An antibody Fv against a stress responsive alpha-beta barrel protein

A lone phenylalanine was the only aromatic residue in this site on a stress responsive alpha-beta barrel domain protein from Verrucomicrobiota. It shared the surface with several basic side chains and a loop rich in proline and aspartate.

The target sequence was: MLTHTVIFRTRRADKVALIREGLETLRNIEGVAFFHCGEPAPSPRPVVDDFFDCALVVAFEDDEAGLKRYSEHPIHVKFVEDYLKPAEGKLLVYDIKNFQK

The binder, an antibody Fv, started as: VH: DVQLQESGPSLVKPSQTLSLTCSVTGDSIIIHILSWIRKFPGNRLEYMGYVDEDGDTYYNPSLKSRISITRDTSKNQYYLDLNSVTTEDTATYYCANQGGAYWGQGTLVTVSA VL: DIVLTQSPATLSVTPGNSVSLSCRASQSVGTKLHWYQQKSHESPRLLIKAANVLMSGIPSRFSGSGSGTDFTLSINSVETEDFGMYFCQQYYDLPYTFGGGTKLEIK

The two are predicted to dock like this:
């Protein structure tokens, strides 16, 4: 299983709204094992970095093949062009696979 | 934990450039965005701008092209330059991290002829 | 710019009594509002993040509430160490802005 996690920092209210709208469109992409998007859950714990605007987590049973299929999906392509690029935000991306046995 | 400390001249003449350094010690990796904030006489606080971990900046439009914020990652230092100062730039200057949990002690800069 | 208006400007209180400090925003900031304490000759100290999240190490007598445009910082049973300035700050939109402050002083 591959888990794809993306953190968005744009720090402008209209750009946050734009990314939020775009993230909800990604929910319509089928063939994923899990999809969650949302906003920070603020924490008093210093180790928690909650200074971001939006995030998504998506997972694929077929690892890199699933990620490639997701990334090339027309909805995802439209997301990049119509929401991500105009928002001009920063991305932090973590991809996670199972531990090697 | 991380500590922030401002340093620089306490007196600057009008029309000169105000230059300050913020030195970071401790767990410097927790600093993703370094902000400069100033407090005027009379307790008014102004957010001046930031530099992020990629070196990209934001500057408050109130400061227009007078402000420059830079960093030297090898020294864990951040710099504020404010050009063409007037007496209205007299303030206590602070550096702070992105969430506002860590602030320097502040340094008073007086702009006087 | 989003204007934050704090009231009252000065609040005199006898230690042991409770107080509420107001911060009003010129437009909605959601819950993206911090509360700071600043004592004489010290740097600001973050008390409450995101309107209502009490920071680690801050006494439980402090609490925050509100969303949108109206925010309140409450101090139950004020102690002598609590006297000083209190500022709200929004981080909803750039430039981030601060309120004018409330001075909490001994009655």
């Amino acid at each position: 299983m591959l888990t794809h996690t993306v953190i968005f920092r744009t720090r402008r209210a209209d750009k946050v709204a734009l990314i939020r709208e775009g993230l909800e469109t990604l929910r319509n992409i089928e063939g994923v094992a899990f999809f969650h998007c949302g906003e920070p859950a603020p924490s008093p714990r210093p180790v928690v970095d909650d200074f971001f605007d939006c995030a998504l987590v998506v997972a694929f049973e077929d690892d890199e093949a699933g990620l490639k299929r997701y990334s090339e999906h027309p909805i995802h392509v439209k997301f990049v062009e119509d929401y991500l690029k105009p928002a001009e935000g920063k991305l932090l991306v973590y991809d996670i696979k199972n531990f090697q046995k | 934990d991380v500590q922030l400390q401002e340093s620089g001249p306490s007196l600057v003449k009008p029309s000169q450039t105000l230059s300050l350094t913020c030195s970071v010690t401790g767990d410097s990796i927790i600093i993703h965005i370094l902000s400069w904030i100033r407090k005027f006489p009379g307790n008014r606080l102004e957010y001046m701008g930031y530099v992020d971990e990629d070196g990209d900046t934001y500057y408050n439009p109130s400061l227009k092209s007078r402000i420059s914020i830079t960093r030297d990652t090898s020294k864990n230092q951040y710099y504020l330059d404010l050009n063409s100062v007037t007496t209205e730039d007299t303030a206590t200057y602070y550096c702070a991290n992105q969430g506002g949990a860590y602030w320097g002690q502040g340094t008073l800069v007086t702009v006087s002829a | 710019d989003i204007v934050l208006t704090q009231s009252p400007a000065t609040l005199s209180v006898t230690p042991g009594n409770s107080v509420s400090l107001s911060c009003r925003a010129s437009q909605s900031v959601g819950t993206k509002l911090h509360w700071y304490q600043q004592k004489s000759h010290e740097s600001p100290r973050l008390l409450i993040k995101a309107a209502n999240v009490l920071m680690s190490g801050i006494p439980s007598r402090f609490s925050g509430s509100g969303s949108g445009t109206d925010f309140t910082l409450s101090i139950n049973s004020v102690e002598t160490e609590d006297f000083g300035m209190y500022f709200c700050q929004q981080y909803y939109d750039l430039p981030y802005t601060f309120g004018g402050g409330t001075k909490l002083e001994i009655k």

All structures and outcomes described here came from prediction, and none was measured. Numbering runs sequentially along each chain and follows no antibody scheme. Binder residues are marked heavy-chain or light-chain, and unmarked residues belong to the target. Each design was made from, and compared with, the best so far, called the incumbent.

In the starting model, the acidic CDR-H2 loop faced target R9 and K90, while heavy-chain I33 and heavy-chain Q98 rested against F51. CDR-L2 lay along P42, S43 and P44, and CDR-L3 met the stretch from R11 to A13.

The first design, heavy-chain Y50F + light-chain V53M, was computed to be neutral, and the starting Fv remained the incumbent. Without its hydroxyl, the CDR-H2 ring no longer held steadily against R11. The methionine in CDR-L2 covered P42, S43 and P44 as valine had, so its extra length found no new partner.

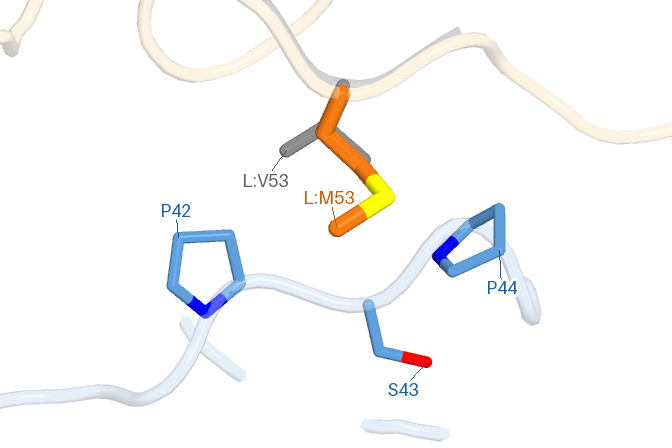
Light-chain V53M is shown beside target P42, S43 and P44, with the old side chain gray, the new one orange and the target residues blue. Each close-up shows one of several predicted models, with close polar atoms joined by dashes; the discussion ignores those that don't recur across predictions.

Heavy-chain D54P, in CDR-H2, was computed to be unfavorable and was dropped. Aspartate had formed a salt bridge with K90, which proline only grazed. Neighboring heavy-chain E53 also lost its bridge to R9, suggesting that proline disturbed the loop as well as removing a useful charge.

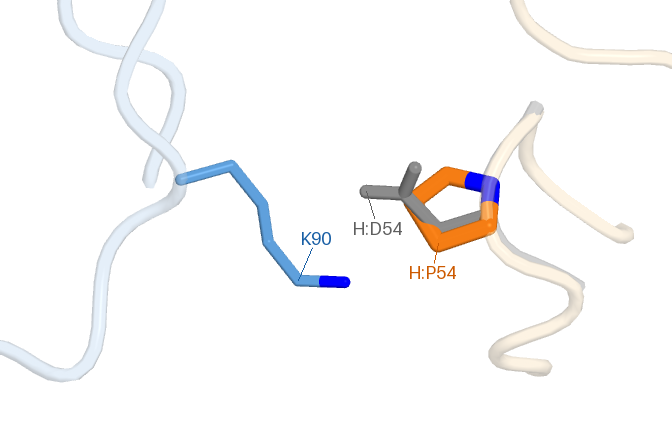
Heavy-chain D54P is shown with target K90.

Heavy-chain Q98A + A101S, both in CDR-H3, was computed to be favorable and became the incumbent. Alanine kept the contact that glutamine had made with F51, and serine brushed P46 from a position that had lacked a steady partner. Light-chain K49 also settled against P42 and D50. A small nonpolar group may have suited the phenyl ring better than a long amide, although neither change was tested alone.

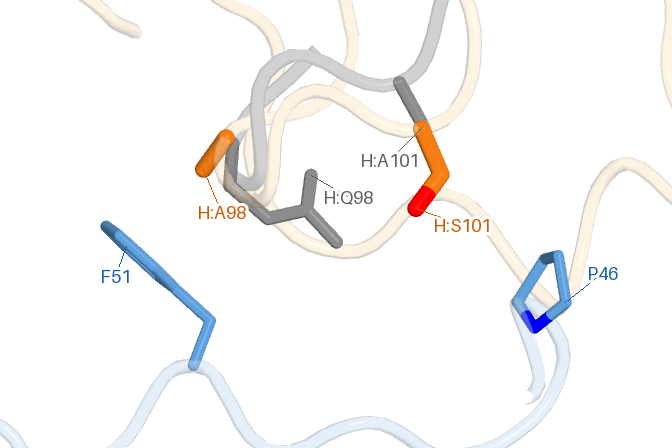
Heavy-chain Q98A + A101S is shown with target P46 and F51.

Next came light-chain Y91D in CDR-L3, which was computed to be favorable and was carried forward. Tyrosine had made no lasting contact, whereas aspartate formed a salt bridge with R11. That pairing apparently outweighed the new closeness of R11 to another positive charge, light-chain K32. Elsewhere, heavy-chain Y50 came to rest on F51, and heavy-chain S101 sat more firmly on P46.

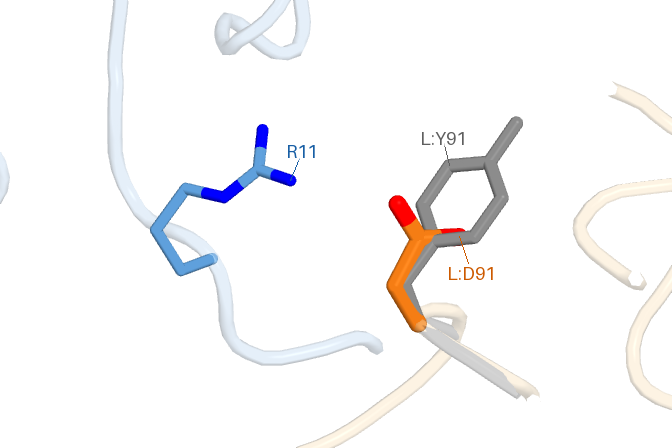
Light-chain Y91D is shown with target R11.

With light-chain K49Y + Y92F, the design was computed to be unfavorable, and the incumbent stood. The framework lysine had made a salt bridge with D50. Tyrosine still touched D50 and hydrogen-bonded to it, but could not complement its charge. In CDR-L3, phenylalanine met A13 as tyrosine had. The missing bridge was a plausible cause, though packing on K90, P46 and P42 also slipped elsewhere.

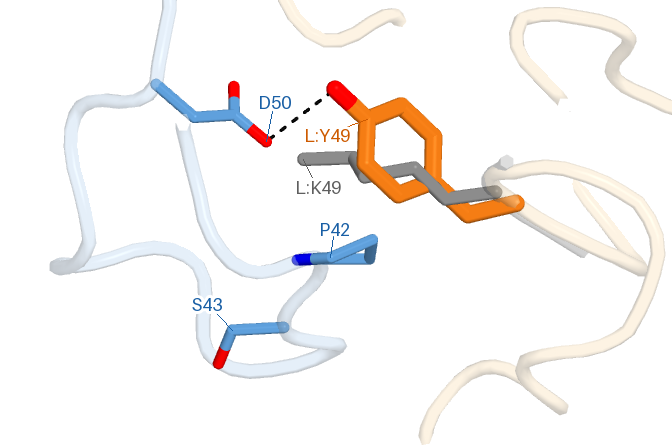
Light-chain K49Y is shown with target P42, S43 and D50.

The CDR-H2 pair heavy-chain Y50L + D54G was computed to be unfavorable and was set aside. Leucine preserved the contact with F51, but glycine gave up the salt bridge to K90, and heavy-chain D56 stopped leaning on that lysine. Despite a new contact between heavy-chain E53 and L92, the result again suggested that K90 was best met by an acid.

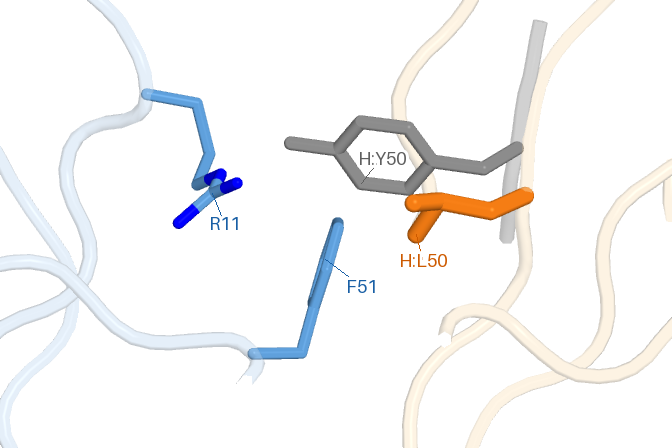
Heavy-chain Y50L is shown with target R11 and F51.

Heavy-chain Y102L + light-chain Y96L was computed to be strongly unfavorable and was discarded. In the incumbent, the CDR-H3 tyrosine lay against P46, while the CDR-L3 tyrosine touched F51 and hydrogen-bonded to R11. Neither leucine held a steady contact, and heavy-chain Y50 and heavy-chain S101 lost their packing too. Aromatic rings offer broad faces to proline and phenylalanine, which the shorter, branched leucine probably could not reproduce.

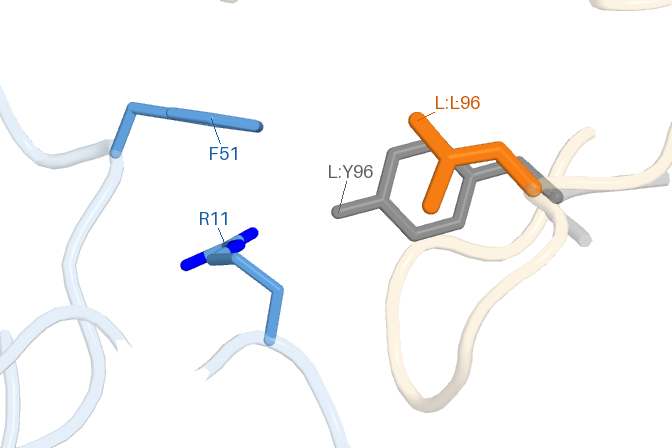
Light-chain Y96L is shown with target R11 and F51.

The design carrying heavy-chain Y50F + light-chain L94Y was computed to be unfavorable, leaving the incumbent in place. The CDR-H2 ring stayed on F51. In CDR-L3, leucine had nestled against R11 and R12, whereas tyrosine made only a hydrogen bond between its backbone and that of R11. The lost packing may have mattered, but the two changes could not be separated.

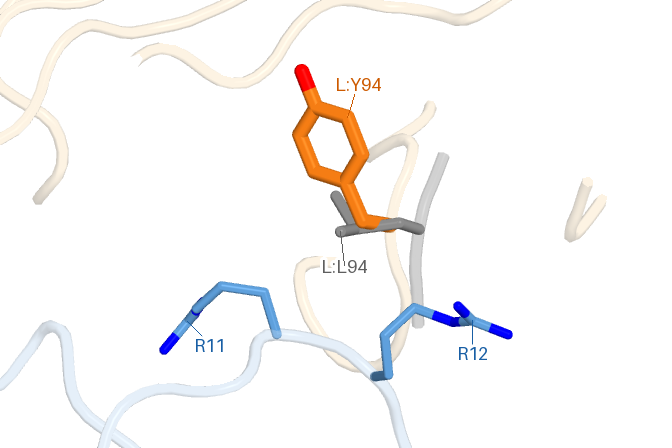
Light-chain L94Y is shown with target R11 and R12.

Light-chain L54V + Y96F was computed to be favorable and gave a new incumbent. The CDR-L2 position skimmed P44 both before and after. In CDR-L3, phenylalanine kept the contact with F51 and lay against R11 in place of hydrogen-bonding to it. Light-chain D91 and light-chain L94 gained backbone hydrogen bonds with R11, and heavy-chain D52 gained a salt bridge with R9. Removing the hydroxyl may have let R11 seat better, though a contribution from valine was not excluded.

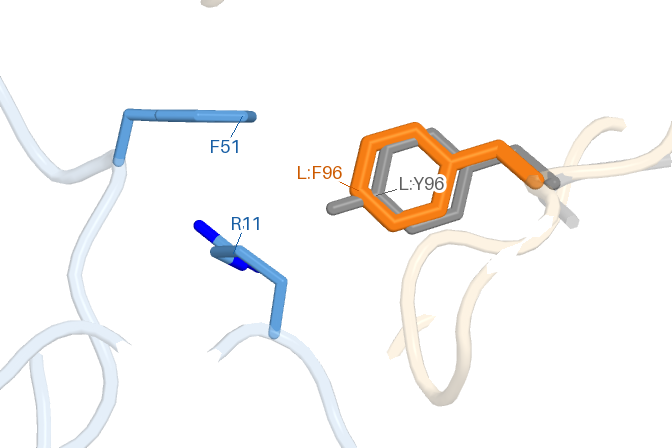
Light-chain Y96F is shown with target R11 and F51.

For heavy-chain I33Y + light-chain F96Q, the outcome was computed to be strongly unfavorable, and neither change was kept. The CDR-H1 tyrosine retained isoleucine's contacts with R9 and F51 and added a hydrogen bond to R9. Glutamine, however, left R11 and scarcely reached F51, and light-chain D91 lost its backbone hydrogen bond to R11. The added bond apparently could not make up for the missing CDR-L3 ring, and the bulkier tyrosine may have carried its own cost.

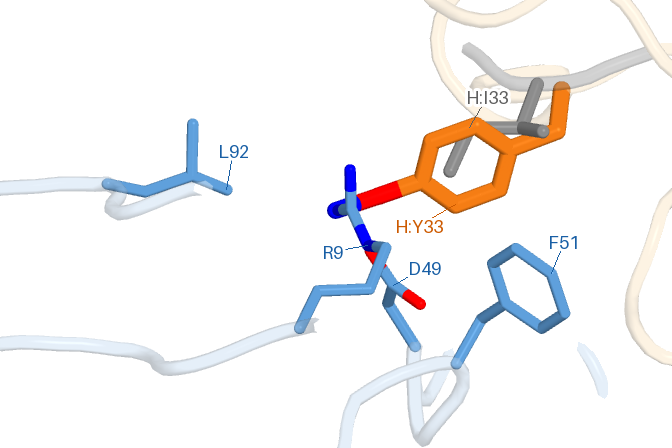
Heavy-chain I33Y is shown with target R9, D49, F51 and L92.

Light-chain V53L + F96E was computed to be unfavorable and was not retained. Leucine covered the same stretch as valine, P42 to P44. Glutamate might have been expected to pair with R11, but it formed no bridge and hardly met F51. The backbone hydrogen bond from light-chain D91 vanished again, along with some packing on R9 and D50. This part of CDR-L3 seemed to need a ring more than a charge.

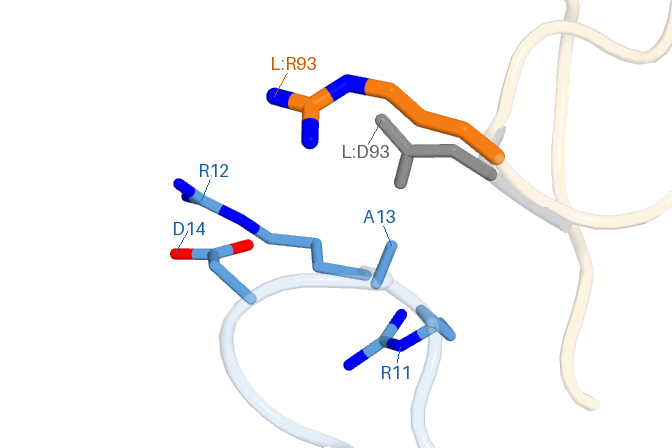
Light-chain V53L is shown with target P42, S43 and P44.

The combination heavy-chain D54Y + light-chain D93R was computed to be strongly unfavorable and was dropped. Tyrosine lay against K90 and L92 but forfeited the salt bridge. In CDR-L3, aspartate had touched A13 and hydrogen-bonded to its backbone, while arginine merely brushed A13 and D14. Removing two acids and adding a base probably suited this basic side of the site poorly.

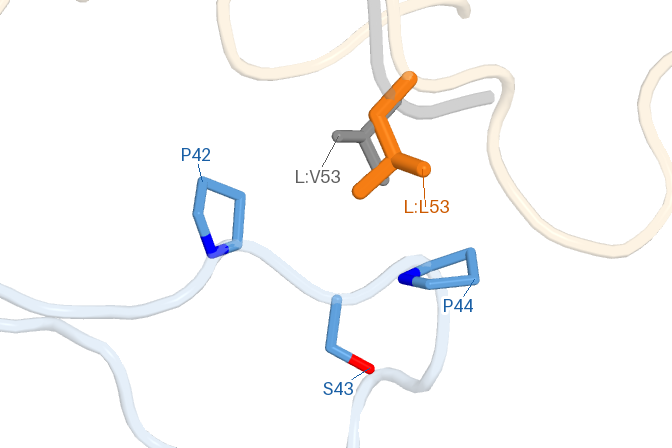
Light-chain D93R is shown with target R11, R12, A13 and D14.

Heavy-chain D56Y + light-chain D91L was computed to be strongly unfavorable, so the incumbent stayed. The CDR-H2 tyrosine lost the bridge to K90 and found no other partner. Leucine surrendered both the bridge and the backbone hydrogen bond to R11, and light-chain K32 lost its bridge to D53. The loss of three charge pairs likely explained the setback, though each change's share was unknown.

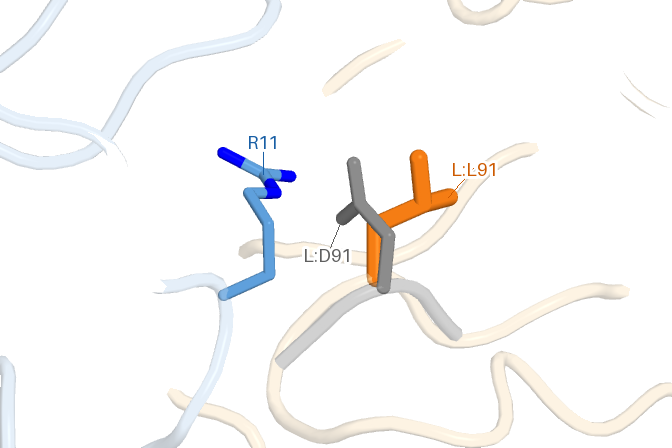
Light-chain D91L is shown with target R11.

When heavy-chain Y102H + light-chain D93T was tried, it was computed to be neutral and was not adopted. Histidine made only glancing contact with P46, where tyrosine had sat firmly, and the bridge from light-chain K32 to D53 disappeared. Threonine kept both of aspartate's interactions with A13, suggesting that a small hydrogen-bonding group sufficed there without a charge.

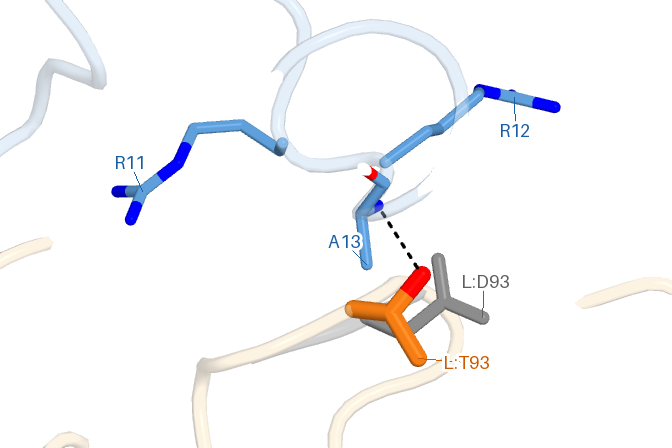
Light-chain D93T is shown with target R11, R12 and A13.

Light-chain Y92F alone was computed to be neutral, and the incumbent was retained. Either ring rested on A13. Light-chain D91 lost its backbone hydrogen bond to R11, and the contacts did not explain why that cost so little. The result pointed to light-chain K49Y as the likelier liability in their earlier pairing.

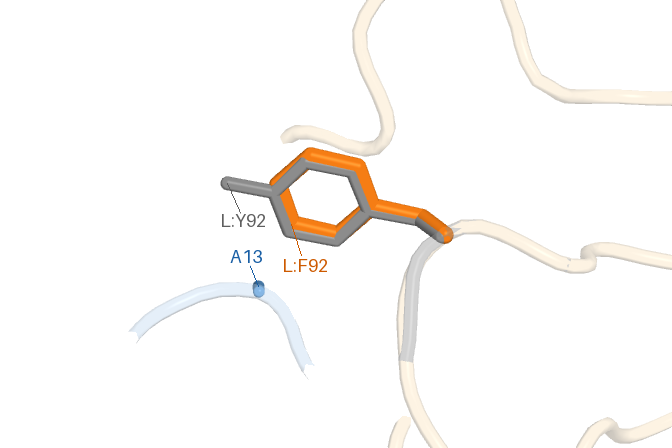
Light-chain Y92F is shown with target A13.

The best design overall combined heavy-chain Q98A + A101S with light-chain L54V + Y91D + Y96F. It was computed to be strongly favorable relative to the start, with a confidently predicted interface.

Its sequence was: VH: DVQLQESGPSLVKPSQTLSLTCSVTGDSIIIHILSWIRKFPGNRLEYMGYVDEDGDTYYNPSLKSRISITRDTSKNQYYLDLNSVTTEDTATYYCANAGGSYWGQGTLVTVSA VL: DIVLTQSPATLSVTPGNSVSLSCRASQSVGTKLHWYQQKSHESPRLLIKAANVVMSGIPSRFSGSGSGTDFTLSINSVETEDFGMYFCQQDYDLPFTFGGGTKLEIK

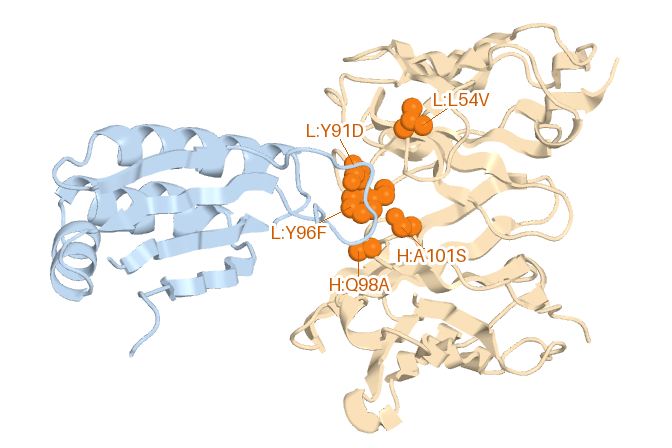
The whole final complex is shown with the target pale blue, the binder pale orange and the side chains that differ from the start as orange spheres.

The predictions favored acids facing the target's bases: heavy-chain D52, heavy-chain E53, heavy-chain D54 and heavy-chain D56 around R9 and K90, and light-chain D91 at R11. Conversely, target D50 appeared to prefer the positive charge of light-chain K49. Around F51 they favored nonpolar surface from heavy-chain I33, heavy-chain Y50 and a small heavy-chain A98, with the ring of light-chain F96 touching both F51 and R11. Light-chain V53 and heavy-chain Y102 covered the prolines, and a small hydrogen-bonding residue at light-chain position 93 suited the backbone of A13.

Judged mostly from paired changes, the predictions argued against removing the acids that met K90 and R11, placing tyrosine at light-chain position 94 or arginine at light-chain position 93, and replacing the ring at light-chain position 96 with an aliphatic, polar or acidic side chain.